A binder for this site on a DUF447 family protein faces a mixed chemical problem. Hydrophobic side chains lie beside charged ones and beside loops with exposed backbone, so covering the nonpolar surface risks stripping water from polar groups that then need new partners.

Target sequence: MILEGIVTSQNQQGELNIAPMGPVVNPEMSQFVLRPFQTSRTFSNLKETRCGVLHVVDDVLLLAKAAIGQLDELPETFPAEKIDGKVLQSACRWYEFEIESIDETAARTVMQATVVHQGRIRDYFGLNRAKHAVLEAAILATRTHLIEQSELEAQYQALAEIVKKTAGPHEETAFCLLEEYISKAYAEIKS

Starting minibinder sequence: QDFSEAELKAVKRYMKRADELGLSDKGKRRLMRVLKRKRDNGFYMSGDVEDNEEENILLFIKKQQ

Modelled complex:
Amino acid sequence: MILEGIVTSQNQQGELNIAPMGPVVNPEMSQFVLRPFQTSRTFSNLKETRCGVLHVVDDVLLLAKAAIGQLDELPETFPAEKIDGKVLQSACRWYEFEIESIDETAARTVMQATVVHQGRIRDYFGLNRAKHAVLEAAILATRTHLIEQSELEAQYQALAEIVKKTAGPHEETAFCLLEEYISKAYAEIKS
Amino acid sequence: QDFSEAELKAVKRYMKRADELGLSDKGKRRLMRVLKRKRDNGFYMSGDVEDNEEENILLFIKKQQ
Repeated sequence: MILEGIVTSQNQQGELNIAPMGPVVNPEMSQFVLRPFQTSRTFSNLKETRCGVLHVVDDVLLLAKAAIGQLDELPETFPAEKIDGKVLQSACRWYEFEIESIDETAARTVMQATVVHQGRIRDYFGLNRAKHAVLEAAILATRTHLIEQSELEAQYQALAEIVKKTAGPHEETAFCLLEEYISKAYAEIKS
Repeated sequence: QDFSEAELKAVKRYMKRADELGLSDKGKRRLMRVLKRKRDNGFYMSGDVEDNEEENILLFIKKQQ
């Protein structure tokens, strides 16, 4: 099963990286399979330090900002319990993991991870269609190098109707941010 | 912000493959912008990452030339 969330990782100097990730998880939340891009800070950090934190989040504005690289200020954090890392205060739950193996074939990376600690900050909000629509929009926004502009914009039109019907202010803000981002991203590709 | 040593190894692999596929200078500049974005925000959000993603990025840029 794929669980969409946020991973925090550090380099050897303790510099924090915050990135969205969708690991394969088991029902017990005890084993993760992560597939970071080899050009990413998440890949280099996890290879170097062999640990990180997976966050269960419902703050789709935070997730959207992380996905498009627009975290202007570092979110509030606290130290992880078992591993050398940081936990996002805004998360619902967190899972501290260690990397057991790395397969770095040229086509992909596969990292096998074991959970060594977990905690709960607050309850997950619940099902909201706009939060899910923002999640889909954020995933699409990370794929402007793989999807034709007209196709991605057509999918955004369908998601916009869901946001219009079911969003609160934070979901509306997140969706508008993502709309602005994809417009700029496609203009930059064409230039 | 500079690429790390590990990140630079991956960037060089992308650029070598770009040459093999015949990307233009404009296409290589587009590729570098893509790689810088992937460095900074991690881009892996789901399990729909394909085994051929490196090739798919290059082929998509080439198609846009």

Every structure and binding outcome here is computed, not measured. All mutations are in the 65-residue binder, and each design is compared with the parent sequence, the best found up to that point.

## Design 1

Problem: Does Met45His + Asp51Tyr disrupt the binder's association with the target?

Solution: Yes, severe disruption is predicted. In the binder's loop, Met45 forms a backbone hydrogen bond with target Gly22, and Asp51 a salt bridge with target Arg35. Tyrosine cannot supply that charge, but the variant cannot be placed reliably, so the cause is uncertain.

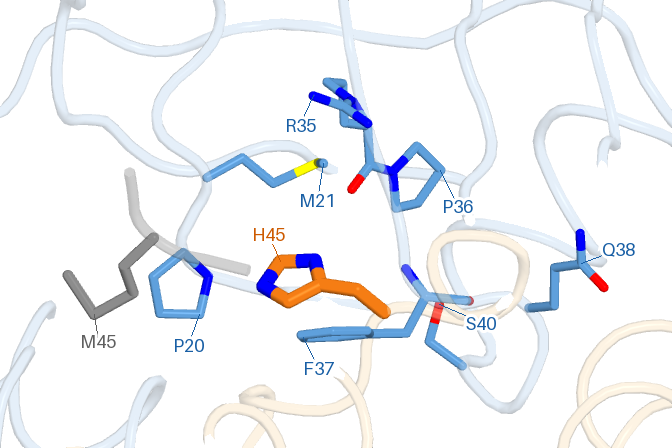
Met45His overlaid on the parent's pose near target Pro20, Arg35 and Phe37, with the old side chain gray, the new one orange and target residues blue. Dashes in these pictures mark polar contacts in a single prediction; some don't hold up in repeat predictions, and the text doesn't count them.

## Design 2

Problem: Evaluate Met45Asp + Phe60Leu: better binder, worse binder, or equivalent?

Solution: Worse binder, by prediction. Phe60, in binder helix 3, rests against target His145, Leu146, Ile147 and Glu148. A smaller leucine might cover them less well, but the new pose is uncertain and Asp45 may also contribute.

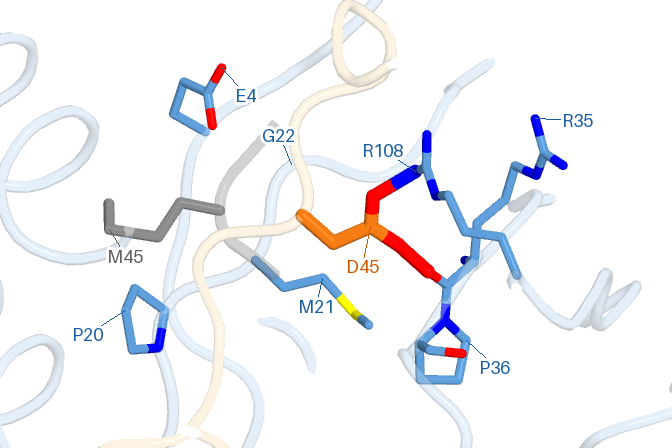
Met45Asp near target Glu4, Gly22 and Arg35.

## Design 3

Problem: Does the Asp2Glu + Met45Glu variant bind better or worse than the parent sequence?

Solution: Neither; predicted binding is about the same. Binder loop residue 2 loses its backbone hydrogen bond to target Arg41. Glu45 trades the bond with target Gly22 for contact with target Pro36 and Phe37, including a hydrogen bond to the latter's backbone. Gains and losses may cancel, and the parent stays.

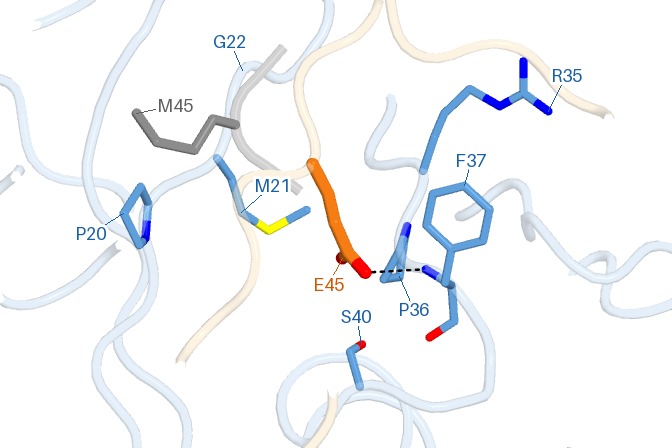
Met45Glu near target Gly22, Pro36 and Phe37.

## Design 4

Problem: Is Tyr44Glu + Met45Ser worth making?

Solution: Probably, yes. A gain in binding is predicted, and both loop mutations are kept. Tyr44 only grazes the target. Glu44 pairs its backbone with target Pro20 and Gly22, lies against Met21, Pro36 and Phe37, and hydrogen-bonds to Ser40 and the Phe37 backbone. Binder Ser45 bonds to target Glu4. Together they appear to satisfy more of the site's polar groups.

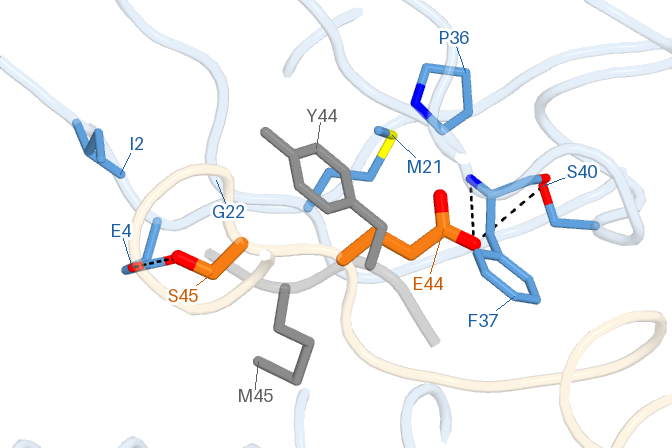
Tyr44Glu + Met45Ser near target Glu4, Gly22, Phe37 and Ser40.

## Design 5

Problem: Does Lys38Glu + Phe43Val disrupt association?

Solution: Yes, predicted association suffers badly. Lys38, in binder helix 2, touches target Phe37. Binder loop residue Phe43 occupies a largely hydrophobic pocket including target Met21, Leu63, Leu135 and Ile139. Valine may underfill it, but no dependable pose emerges, and the charge reversal could also matter.

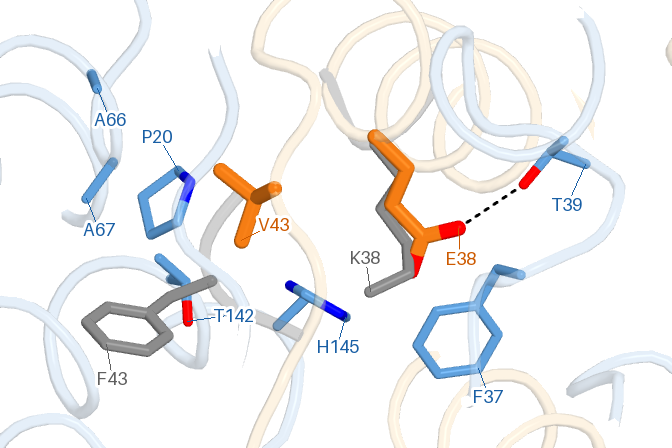
Lys38Glu + Phe43Val near target Pro20, Phe37 and Ala67.

## Design 6

Problem: Evaluate Arg37Phe + Lys38Gln: better, worse, or equivalent?

Solution: A better binder is predicted, and both helix 2 mutations carry forward. Binder residue 37 exchanges a salt bridge with target Glu188 for packing against target Ile68 and Thr142. Binder Gln38 still touches target Phe37 and adds a hydrogen bond to target Thr39. These gains plausibly outweigh the lost ion pair.

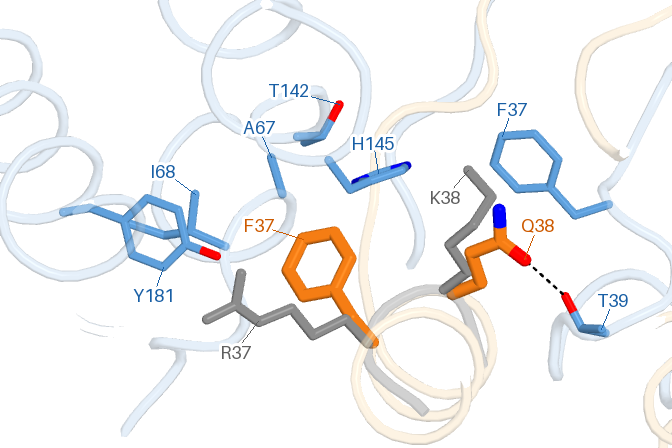
Arg37Phe + Lys38Gln near target Phe37, Thr39, Ile68 and Thr142.

## Design 7

Problem: You are deciding whether to order Glu53Gln + Glu54Tyr. Does it bind better or worse than the parent sequence?

Solution: Much worse; predicted binding drops steeply. In binder helix 3, neutral Gln53 still touches target Phe37 but loses Leu146 and the salt bridge to Arg143. Binder Tyr54 stays against target Ala107 and adds a hydrogen bond to target Gln38's backbone. The lost charge pairing is a likely cause, though neither mutation is tested alone.

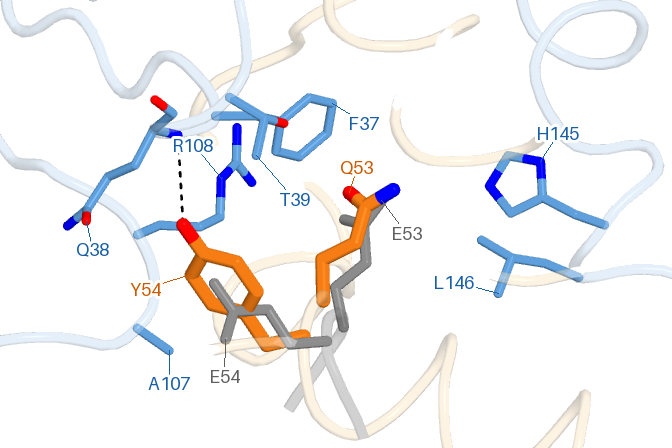
Glu53Gln + Glu54Tyr near target Phe37, Gln38, Ala107 and Leu146.

## Design 8

Problem: Consider Glu7Gln. Is it worth it?

Solution: Probably, yes. Binding is predicted to improve, and the mutation is kept. Glu7, in binder helix 1, forms a salt bridge with target Arg41 and a hydrogen bond with Ser44. Gln7 instead bonds to the backbone of target Thr39 and Ser40. Unlike a carboxylate, its amide can donate hydrogen bonds, which may suit this loop better.

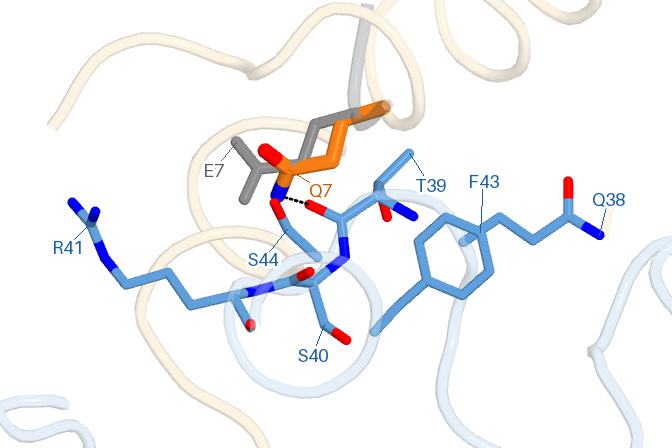
Glu7Gln near target Thr39, Ser40, Arg41 and Ser44.

## Design 9

Problem: Does Gly42Tyr disrupt association?

Solution: Yes, association is predicted to weaken. Tyrosine reaches target Phe37, Thr142, Arg143 and His145, but the loop glycine's backbone hydrogen bond with target Ala67 disappears. Binder Asn41 also leaves target Ile68 and Gly69. Glycine probably permits a close approach that a bulky residue prevents.

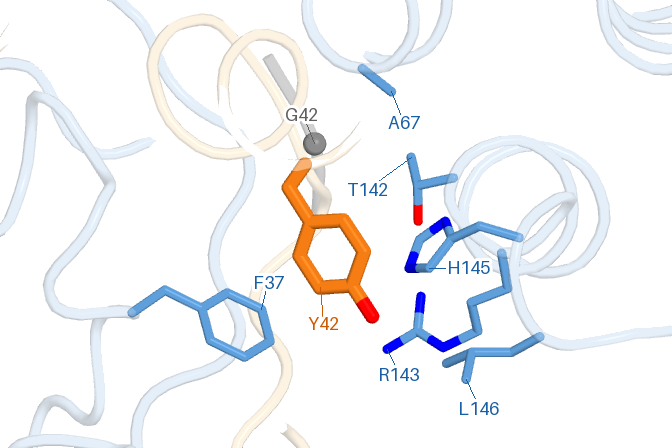
Gly42Tyr near target Phe37, Ala67, Thr142 and His145.

## Design 10

Problem: Evaluate Phe3Ser + Phe43Val: better, worse, or equivalent?

Solution: A far worse binder is predicted. Binder loop residue Phe3 only brushes target Thr39, and Ser3 makes no lasting contact. Val43 touches target Ala67 and Thr142 but misses Met21, Leu63, Leu135 and Ile139, which the ring reaches. The vacated pocket seems the likelier cause.

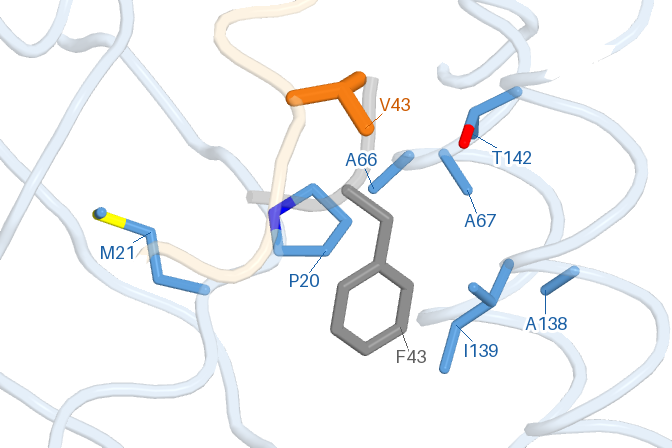
Phe43Val near target Met21, Ala67, Ile139 and Thr142.

## Design 11

Problem: Does Arg13Leu + Glu44Ile bind better or worse than the parent sequence?

Solution: Far worse; modelled binding falls sharply. In binder helix 1, Leu13 loses arginine's hydrogen bond to target Gln38. Ile44 lies against target Pro20, Ala67, Ala138 and Ile139 but makes none of glutamate's hydrogen bonds, and binder Gly42 loses its backbone bond too. Nonpolar contact apparently cannot replace this network.

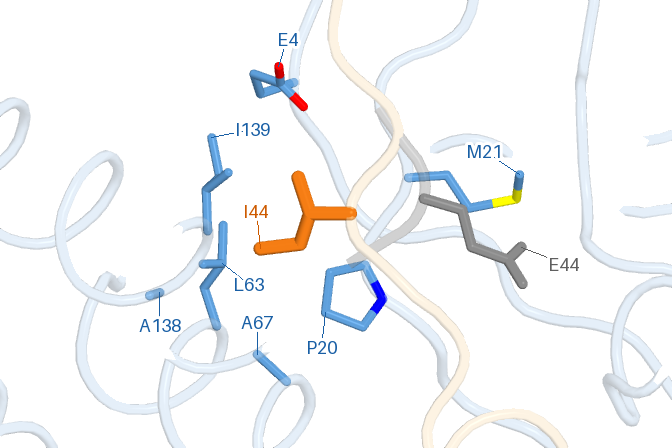
Glu44Ile near target Pro20, Ala67, Ala138 and Ile139.

## Design 12

Problem: Is Asn56Gln + Gln64His worth making?

Solution: Probably, yes. Stronger binding is expected, and both helix 3 mutations join the parent sequence. Residue 56 only skims target Leu146 either way, while His64 turns a marginal contact into a hydrogen bond with target Glu148. That bond may explain the gain, although binder Glu53 also picks up contact with target Leu146.

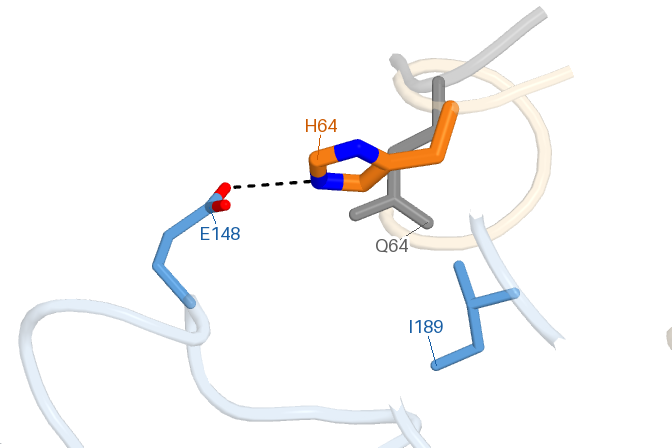
Gln64His near target Glu148 and Ile189.

## Design 13

Problem: Does Phe43Gly + His64Glu disrupt association?

Solution: Yes, the predicted loss is large. Gly43 has no side chain to fill the pocket, and Glu64 loses the bond to target Glu148. Binder Glu44 also sheds contacts with target Pro36 and Phe37's backbone, suggesting that the ring helps position its neighbour.

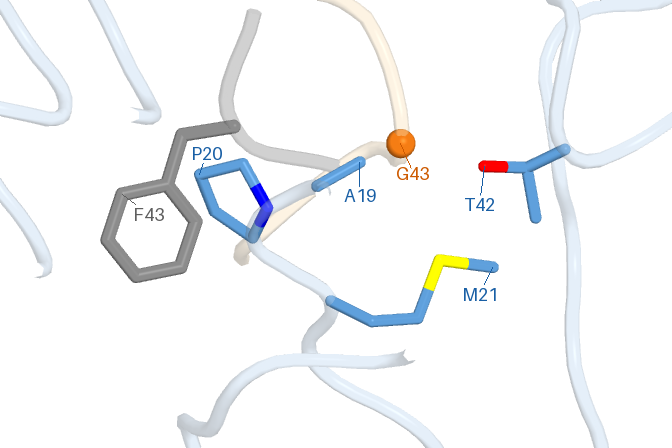
Phe43Gly, with the parent overlaid on the new pose, near target Ala19, Pro20, Met21 and Thr42.

## Design 14

Problem: Evaluate Arg17Leu + His64Glu: better, worse, or equivalent?

Solution: A much worse binder, as modelled. Position 17, in binder helix 1, has no persistent target contact with either side chain. Glu64 puts a negative charge beside target Glu148, so repulsion probably replaces a hydrogen bond. An indirect effect of Leu17 remains possible.

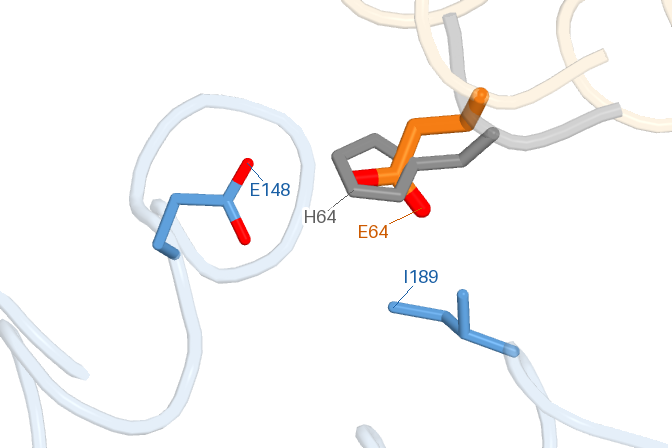
His64Glu near target Glu148 and Ile189.

## Design 15

Problem: You are considering ordering Gln38Lys + Glu44Tyr. Does it bind better or worse than the parent sequence?

Solution: Far worse; computed binding drops heavily. Both mutations restore starting residues. Lys38 loses the hydrogen bond to target Thr39. Tyr44 keeps the backbone bond to target Gly22 but loses those to Pro20 and Phe37. This suggests that binder Gln38, Glu44 or both contribute to the earlier gains.

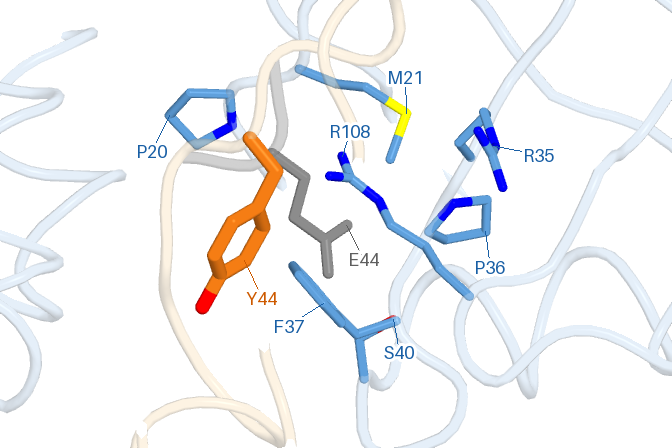
Glu44Tyr near target Pro20, Met21, Pro36 and Phe37.

## Design 16

Problem: Consider Gly42Tyr + Phe43Arg. Is it worth it?

Solution: Probably not; binding is predicted to fall greatly. Tyr42 touches target Phe37 but again forfeits the Ala67 bond. Arg43 forms a salt bridge with target Glu4 and retains Pro20 and Ile139, yet loses the rest of the pocket. A charged group likely suits these hydrophobic surroundings poorly.

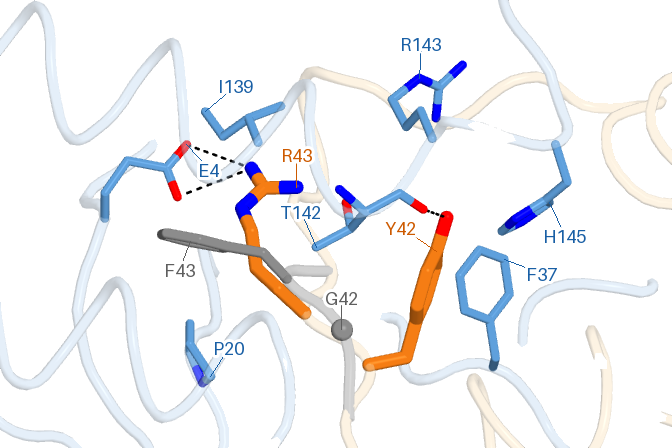
Gly42Tyr + Phe43Arg near target Glu4, Pro20, Phe37 and Ile139.

## What the target wants

Design 12 is the best overall, with a confidently modelled interface and far better predicted binding than the start. It carries Glu7Gln + Arg37Phe + Lys38Gln + Tyr44Glu + Met45Ser + Asn56Gln + Gln64His.

Final sequence: QDFSEAQLKAVKRYMKRADELGLSDKGKRRLMRVLKFQRDNGFESSGDVEDNEEEQILLFIKKHQ

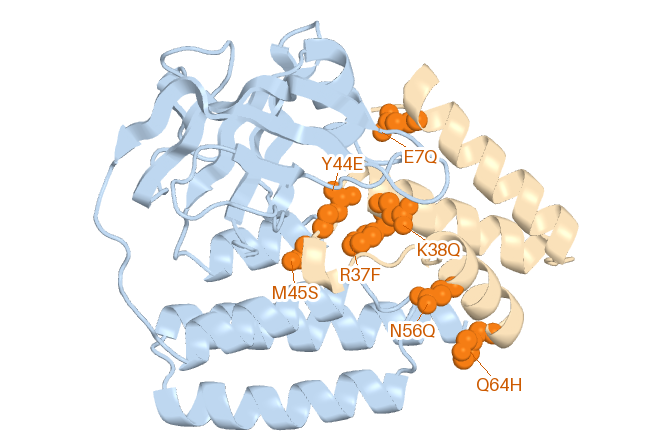
The final complex, with the target pale blue, the binder pale orange and side chains that differ from the start as orange spheres.

The predictions favor a binder loop with glycine at 42 to approach the target backbone, phenylalanine at 43 to fill the hydrophobic pocket, and glutamate at 44 and serine at 45 to hydrogen-bond alongside it. In the helices, they favor glutamines at 7 and 38 near target Thr39, an aromatic ring at 37 against target Thr142, an acid at 53, phenylalanine at 60 over target His145 to Glu148, and histidine at 64 facing target Glu148.

They argue against bulk at binder position 42, small or charged residues at 43, isoleucine or tyrosine at 44, and negative charge at 64. Only Glu7Gln and Gly42Tyr are tested alone, so the other preferences are inferences from paired mutations and modelled contacts.